# Interface mutations in a minibinder against a Nocardia ABM domain-containing protein

A phenylalanine stands out beside an alanine-rich helix at the target site on this ABM domain-containing protein from Nocardia. The binder is an 82-residue minibinder. All structures and changes in binding described here are computed, not measured.

Target sequence: MTTTLHIDNTVHDYDDWKAAFDAYARFRAEHGVRAYRIGLVDGAPGRVLVDLDFDDRAGAEAFQTALGAVLASSRSRAMVIRHESWLVDLVEERVPA

Starting binder sequence: LKKLNMTKKTLKKLSAIALGLYADHPDPYTSEIASVFHKIYIAFIRASAAGDKKAQKKVKKIANKAYKKYGGALEKFVKENQ

At the start, binder helix 1 lies against target Y24, F27 and the stretch from T65 to S74. Helix 2 meets target F27, H31 and the stretch from D56 to T65. Each trial mutates the working design, the best binder so far, and is compared with it.

## 1. D to K at position 24

In simulations of the complex, the variant with D to K at position 24 binds far less favorably and is dropped. Binder D24, in helix 1, touches target S73 and hydrogen-bonds to S74, including its backbone. With lysine, no reliable complex emerges. Repulsion from nearby target R75 is one possible cause.

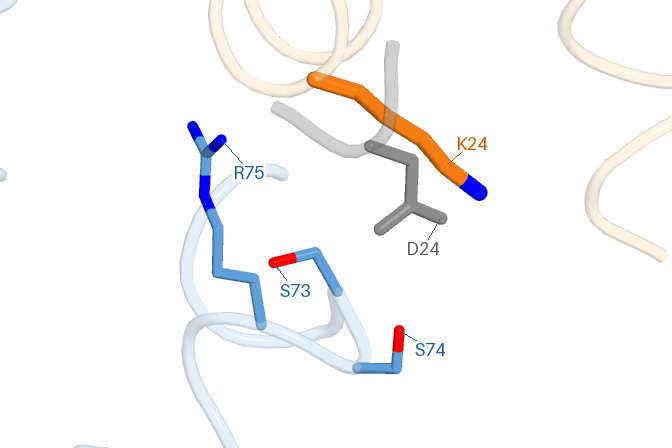
D to K at position 24 (old side chain gray, new orange), with target S73, S74 and R75 in blue. These views use one predicted model apiece and draw its polar contacts as dashes; the text goes by what most predictions agree on, which may be fewer bonds.

## 2. A to M at position 16

The predicted effect of A to M at position 16 is greatly improved target engagement, and the mutation is kept. Alanine in helix 1 scarcely reaches target T65 and A69, whereas methionine rests against both, plausibly filling a gap. Elsewhere, binder K8 gains a salt bridge to target E61 and binder R46 meets target A58, while binder D24 loses its hold on target S73 and S74.

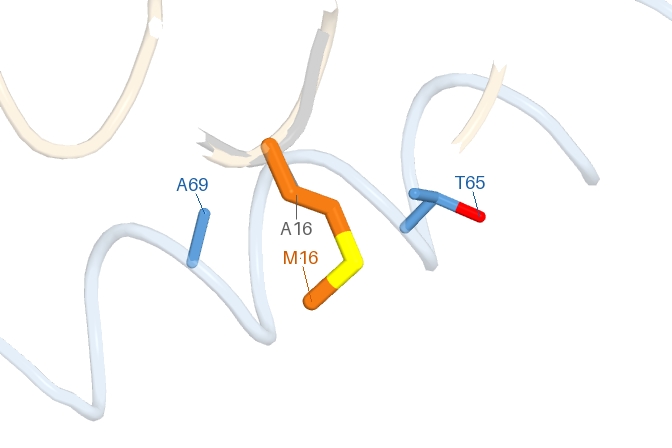
A to M at position 16, with target T65 and A69.

## 3. A to N at position 23

A to N at position 23 is expected to impair binding severely and is discarded. Binder A23, in helix 1, sits against target V70; the asparagine variant cannot be placed with confidence. A larger, polar amide probably suits this close hydrophobic contact poorly.

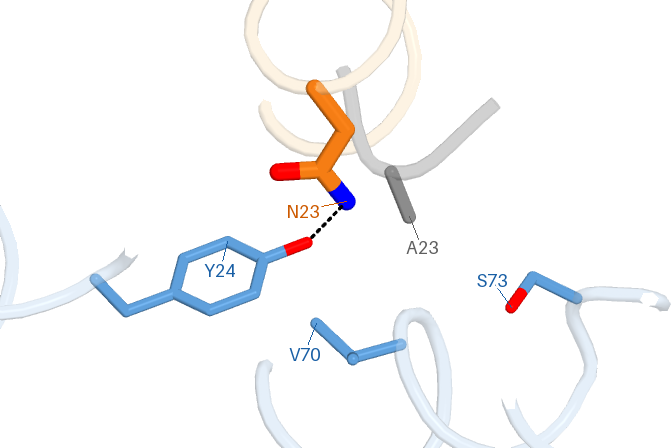
A to N at position 23, with target Y24, V70 and S73.

## 4. I to L at position 42

For predicted binding, I to L at position 42 is roughly neutral, so isoleucine stays. This helix 2 residue touches target A62, and leucine also reaches A58. The two similarly sized hydrophobic side chains appear interchangeable here.

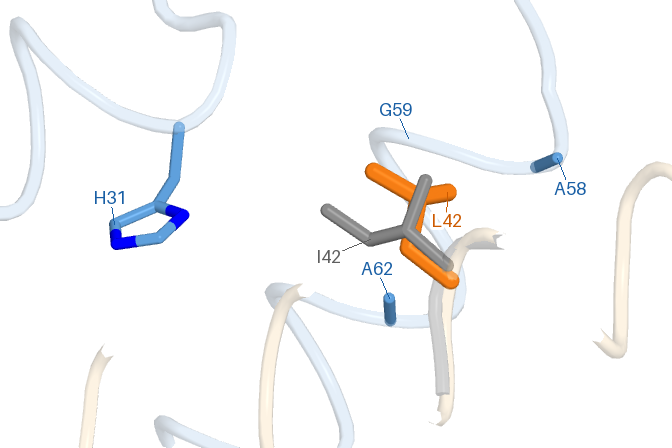
I to L at position 42, with target H31, A58, G59 and A62.

## 5. L to V at position 19

The variant with L to V at position 19 has stronger computed binding and becomes the working design. Leucine in helix 1 contacts target F27 and A66, while valine contacts A66 and A69. Binder R46 also leaves target A58. The shorter side chain may fit the alanine-rich surface better, although the contacts alone do not explain the gain.

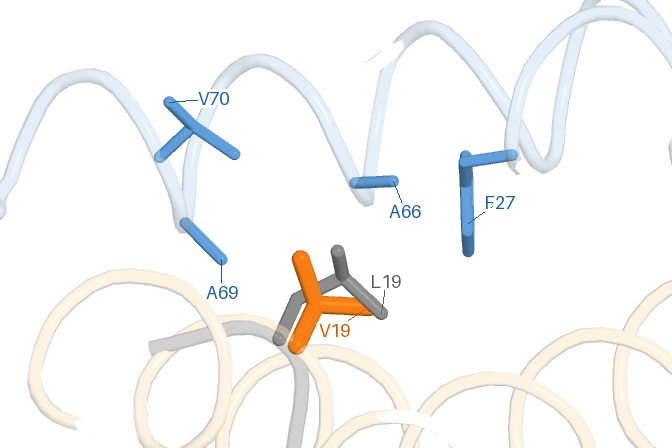
L to V at position 19, with target F27, A66, A69 and V70.

## 6. Positions 12, 16 and 19

With K to S at position 12, M to H at position 16 and V to Y at position 19, predicted affinity falls sharply, and none is kept. The original helix 1 residues cover target T65, A66 and A69; the variant finds no dependable binding orientation. Crowding by tyrosine or loss of methionine's packing could contribute, but the effects cannot be separated.

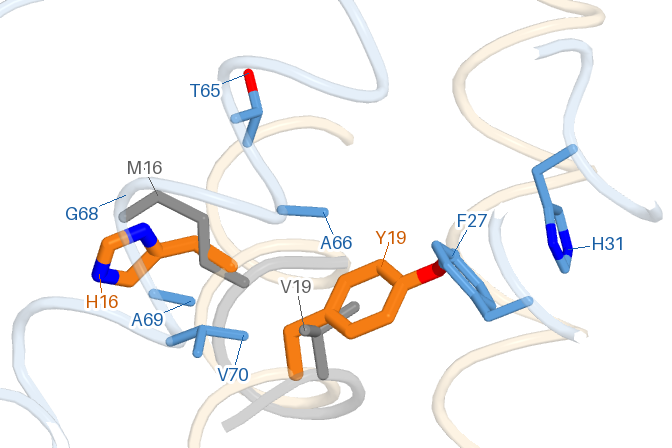
V to Y at position 19 and M to H at position 16, with target residues including F27, T65, A66 and A69.

## 7. H to Y at position 38

In simulations, the variant with H to Y at position 38 binds far less favorably and is set aside. Binder H38, in helix 2, nestles among target F27, H31 and A62. Tyrosine keeps these neighbors, adds F63 and A66, and hydrogen-bonds to the F63 backbone. The added contacts do not explain the loss, though the larger ring may strain the fit.

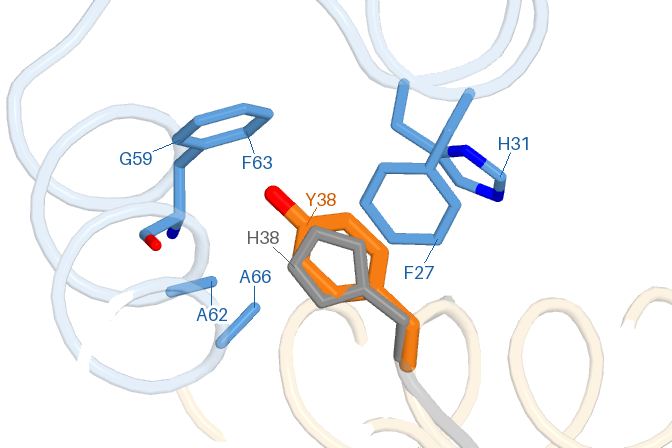
H to Y at position 38, with target F27, H31, A62, F63 and A66.

## 8. A to L at position 23

The modelled effect of A to L at position 23 is greatly reduced engagement, so alanine remains. Leucine reaches target Y24 as well as V70, but its neighbors rearrange. Binder Y22 shifts from target Y24 to F27, binder H38 loses F27, and binder S35 loses a hydrogen bond to target H31. Together with the asparagine result, this suggests little room at position 23.

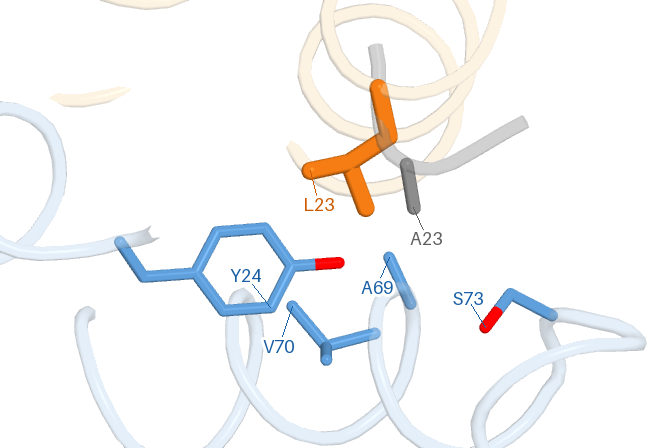
A to L at position 23, with target Y24, A69, V70 and S73.

## 9. D to N at position 24

D to N at position 24 is expected to make little difference to binding and is not adopted. In the working design, aspartate only grazes target S73 and S74; asparagine settles against S73. A negative charge therefore seems dispensable here.

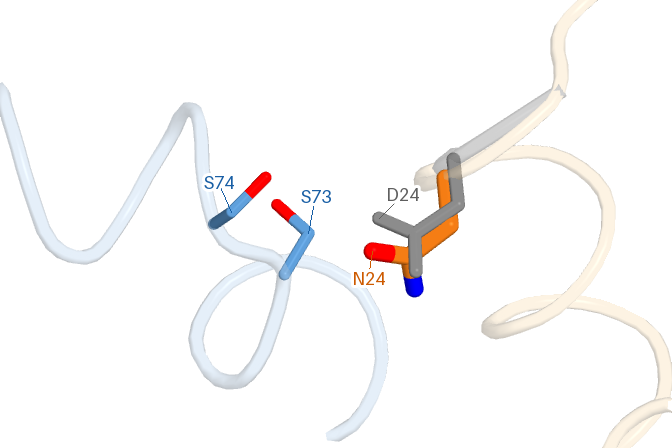
D to N at position 24, with target S73 and S74.

## 10. H to F at position 38

For computed binding, H to F at position 38 is strongly detrimental, and histidine stays. Like tyrosine, phenylalanine retains target F27, H31 and A62 and adds F63 and A66. Tyrosine's hydroxyl is thus unlikely to be the main problem; the site seems to prefer histidine's compact, polar ring.

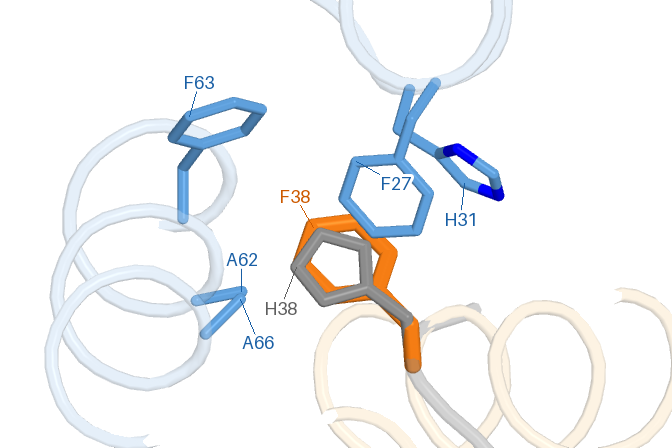
H to F at position 38, with target F27, H31, A62, F63 and A66.

## 11. Positions 22, 38 and 46

The variant combining Y to L at position 22, H to L at position 38 and R to H at position 46 has far weaker predicted binding and is dropped. Binder residue 22 trades target Y24 for F27, and residue 38 adds target A66. Residue 46 exchanges its salt bridge to target D56 for a hydrogen bond, and binder K8 loses its bridge to target E61. Replacing H38 is a plausible cause, given trials 7 and 10, but lost charge pairing may also matter.

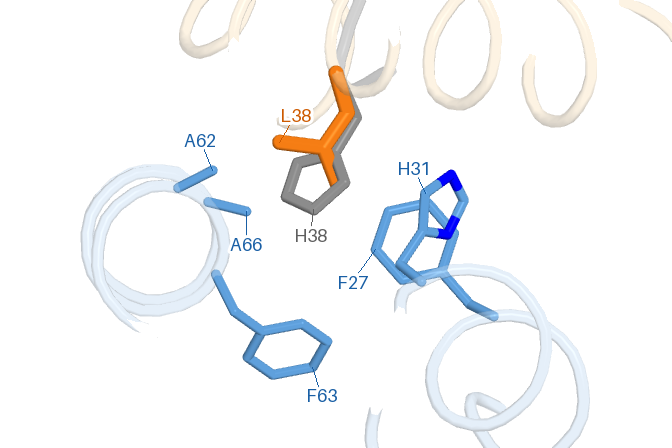
H to L at position 38, with target F27, H31, A62, F63 and A66.

## 12. Positions 15, 20 and 46

With S to P at position 15, G to A at position 20 and R to H at position 46, modelled affinity worsens greatly, and none is retained. Binder S15 and G20 lie at the edge of contact with target T65 and A69, respectively, while binder R46 pairs with target D56. The variant's placement is uncertain. Proline may disrupt helix 1, though it is not tested alone.

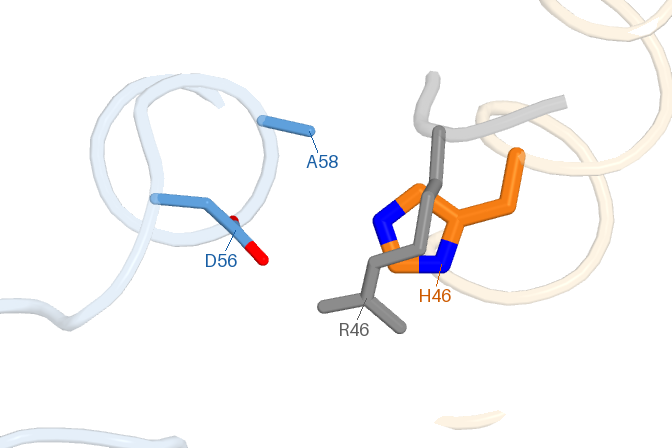
R to H at position 46, with target D56 and A58.

## 13. D to Q at position 24

In simulations, the variant with D to Q at position 24 binds about as favorably as the working design, which stands. The longer glutamine hydrogen-bonds to target S74, including its backbone, where aspartate hardly reaches. These bonds may merely replace bonds to water.

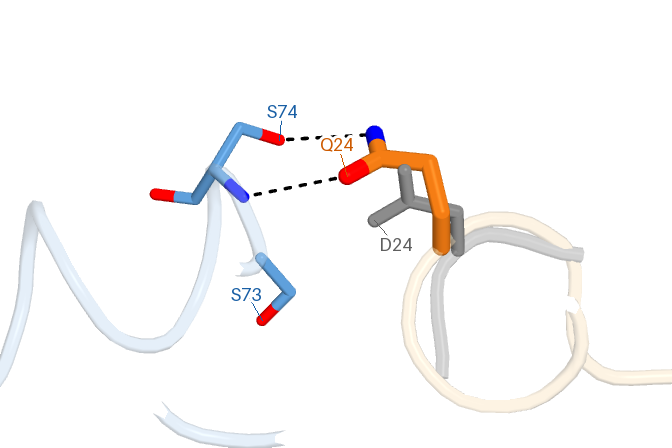
D to Q at position 24, with target S73 and S74.

## 14. Positions 12, 22 and 46

The predicted effect of K to Q at position 12, Y to L at position 22 and R to K at position 46 is reduced engagement, and the set is discarded. Glutamine still touches target T65, and lysine preserves the bridge to target D56 while adding A58. Leucine largely loses tyrosine's contact with target Y24. That lost aromatic packing is a plausible cause, but is not isolated.

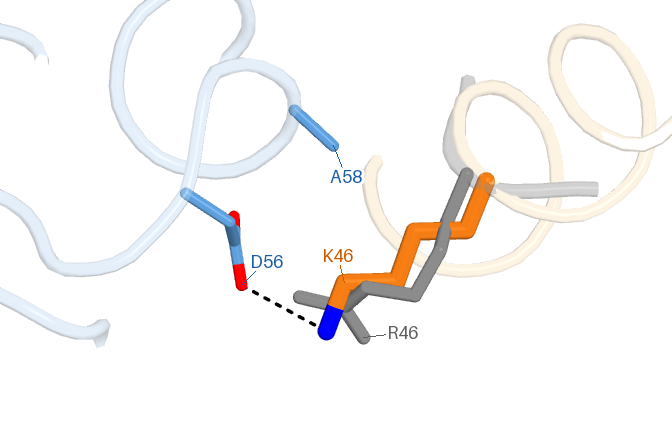
R to K at position 46, with target D56 and A58.

## 15. Positions 24, 42 and 45

For predicted binding, D to E at position 24, I to A at position 42 and I to L at position 45 are jointly beneficial, and all are carried forward. Glutamate restores hydrogen bonding to target S74. Alanine gives up most of the packing that isoleucine now makes with target H31, A58, G59 and A62, while leucine keeps position 45 against A58, E61 and A62.

Binder H38 gains target F63 and binder R46 gains target A58, although binder K8 loses its salt bridge. A smaller residue 42 may let helix 2 settle closer, but no single mutation can be credited.

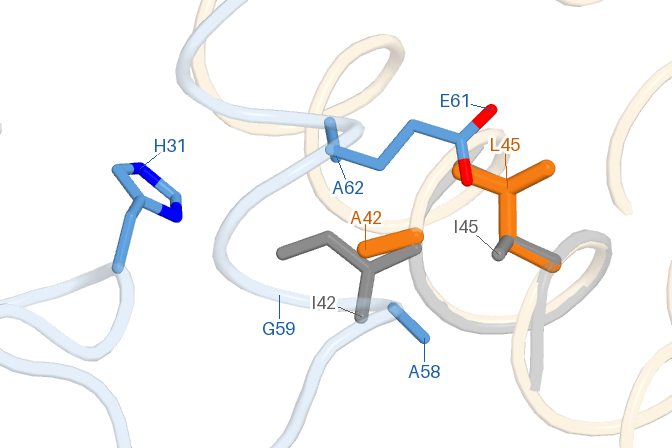
I to L at position 45 and I to A at position 42, with target H31, A58, G59, E61 and A62.

## 16. S to N at position 35

The variant with S to N at position 35 has computed binding about on par with the working design, so serine stays. Serine in helix 2 hydrogen-bonds to target H31. Asparagine keeps that bond, leans against H31 and also bonds to E30, perhaps offset by the cost of shedding water.

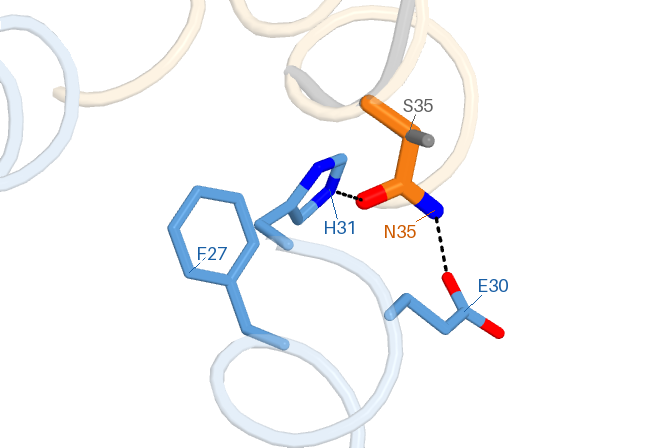
S to N at position 35, with target F27, E30 and H31.

## 17. Positions 16, 20 and 46

With M to I at position 16, G to R at position 20 and R to K at position 46, predicted affinity is roughly maintained, and the working design is unchanged. Isoleucine touches target T65 and A69, where methionine now meets only T65, and binder E24 gains target S73. However, arginine approaches the like-charged target R77, and lysine loses the bridge to target D56. Gains and losses may cancel.

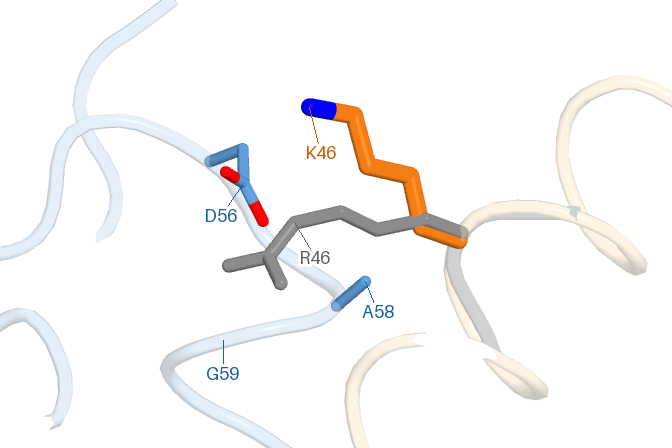
R to K at position 46, with target D56, A58 and G59.

## What the predictions favor

The best design is that of trial 15, predicted to bind far better than the start. It carries M16, V19, E24, A42 and L45.

Final binder sequence: LKKLNMTKKTLKKLSMIAVGLYAEHPDPYTSEIASVFHKIYAAFLRASAAGDKKAQKKVKKIANKAYKKYGGALEKFVKENQ

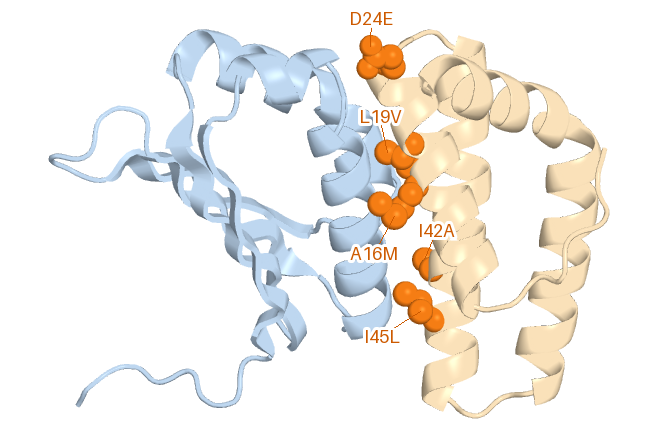
The final complex, with the target pale blue, the binder pale orange and side chains that differ from the start as orange spheres.

On binder helix 1, the predictions favor a sizeable hydrophobic residue at 16 against target T65, compact valine at 19 against A66 and A69, and alanine at 23 against V70. Tyrosine at 22, facing target Y24, has support only from combined mutations. Position 24 accepts acids or amides near target S74.

On helix 2, they favor histidine at 38 among target F27, H31, A62 and F63. Alanine at 42 and leucine at 45 are favored as a set with binder E24. Arginine at 46 pairs with target D56, though its individual value is unresolved. Binder K39 and Y41 also line the interface but are untested.

The predictions argue against enlarging position 23, placing lysine at 24, or replacing H38 with a larger aromatic ring, even when that adds contacts.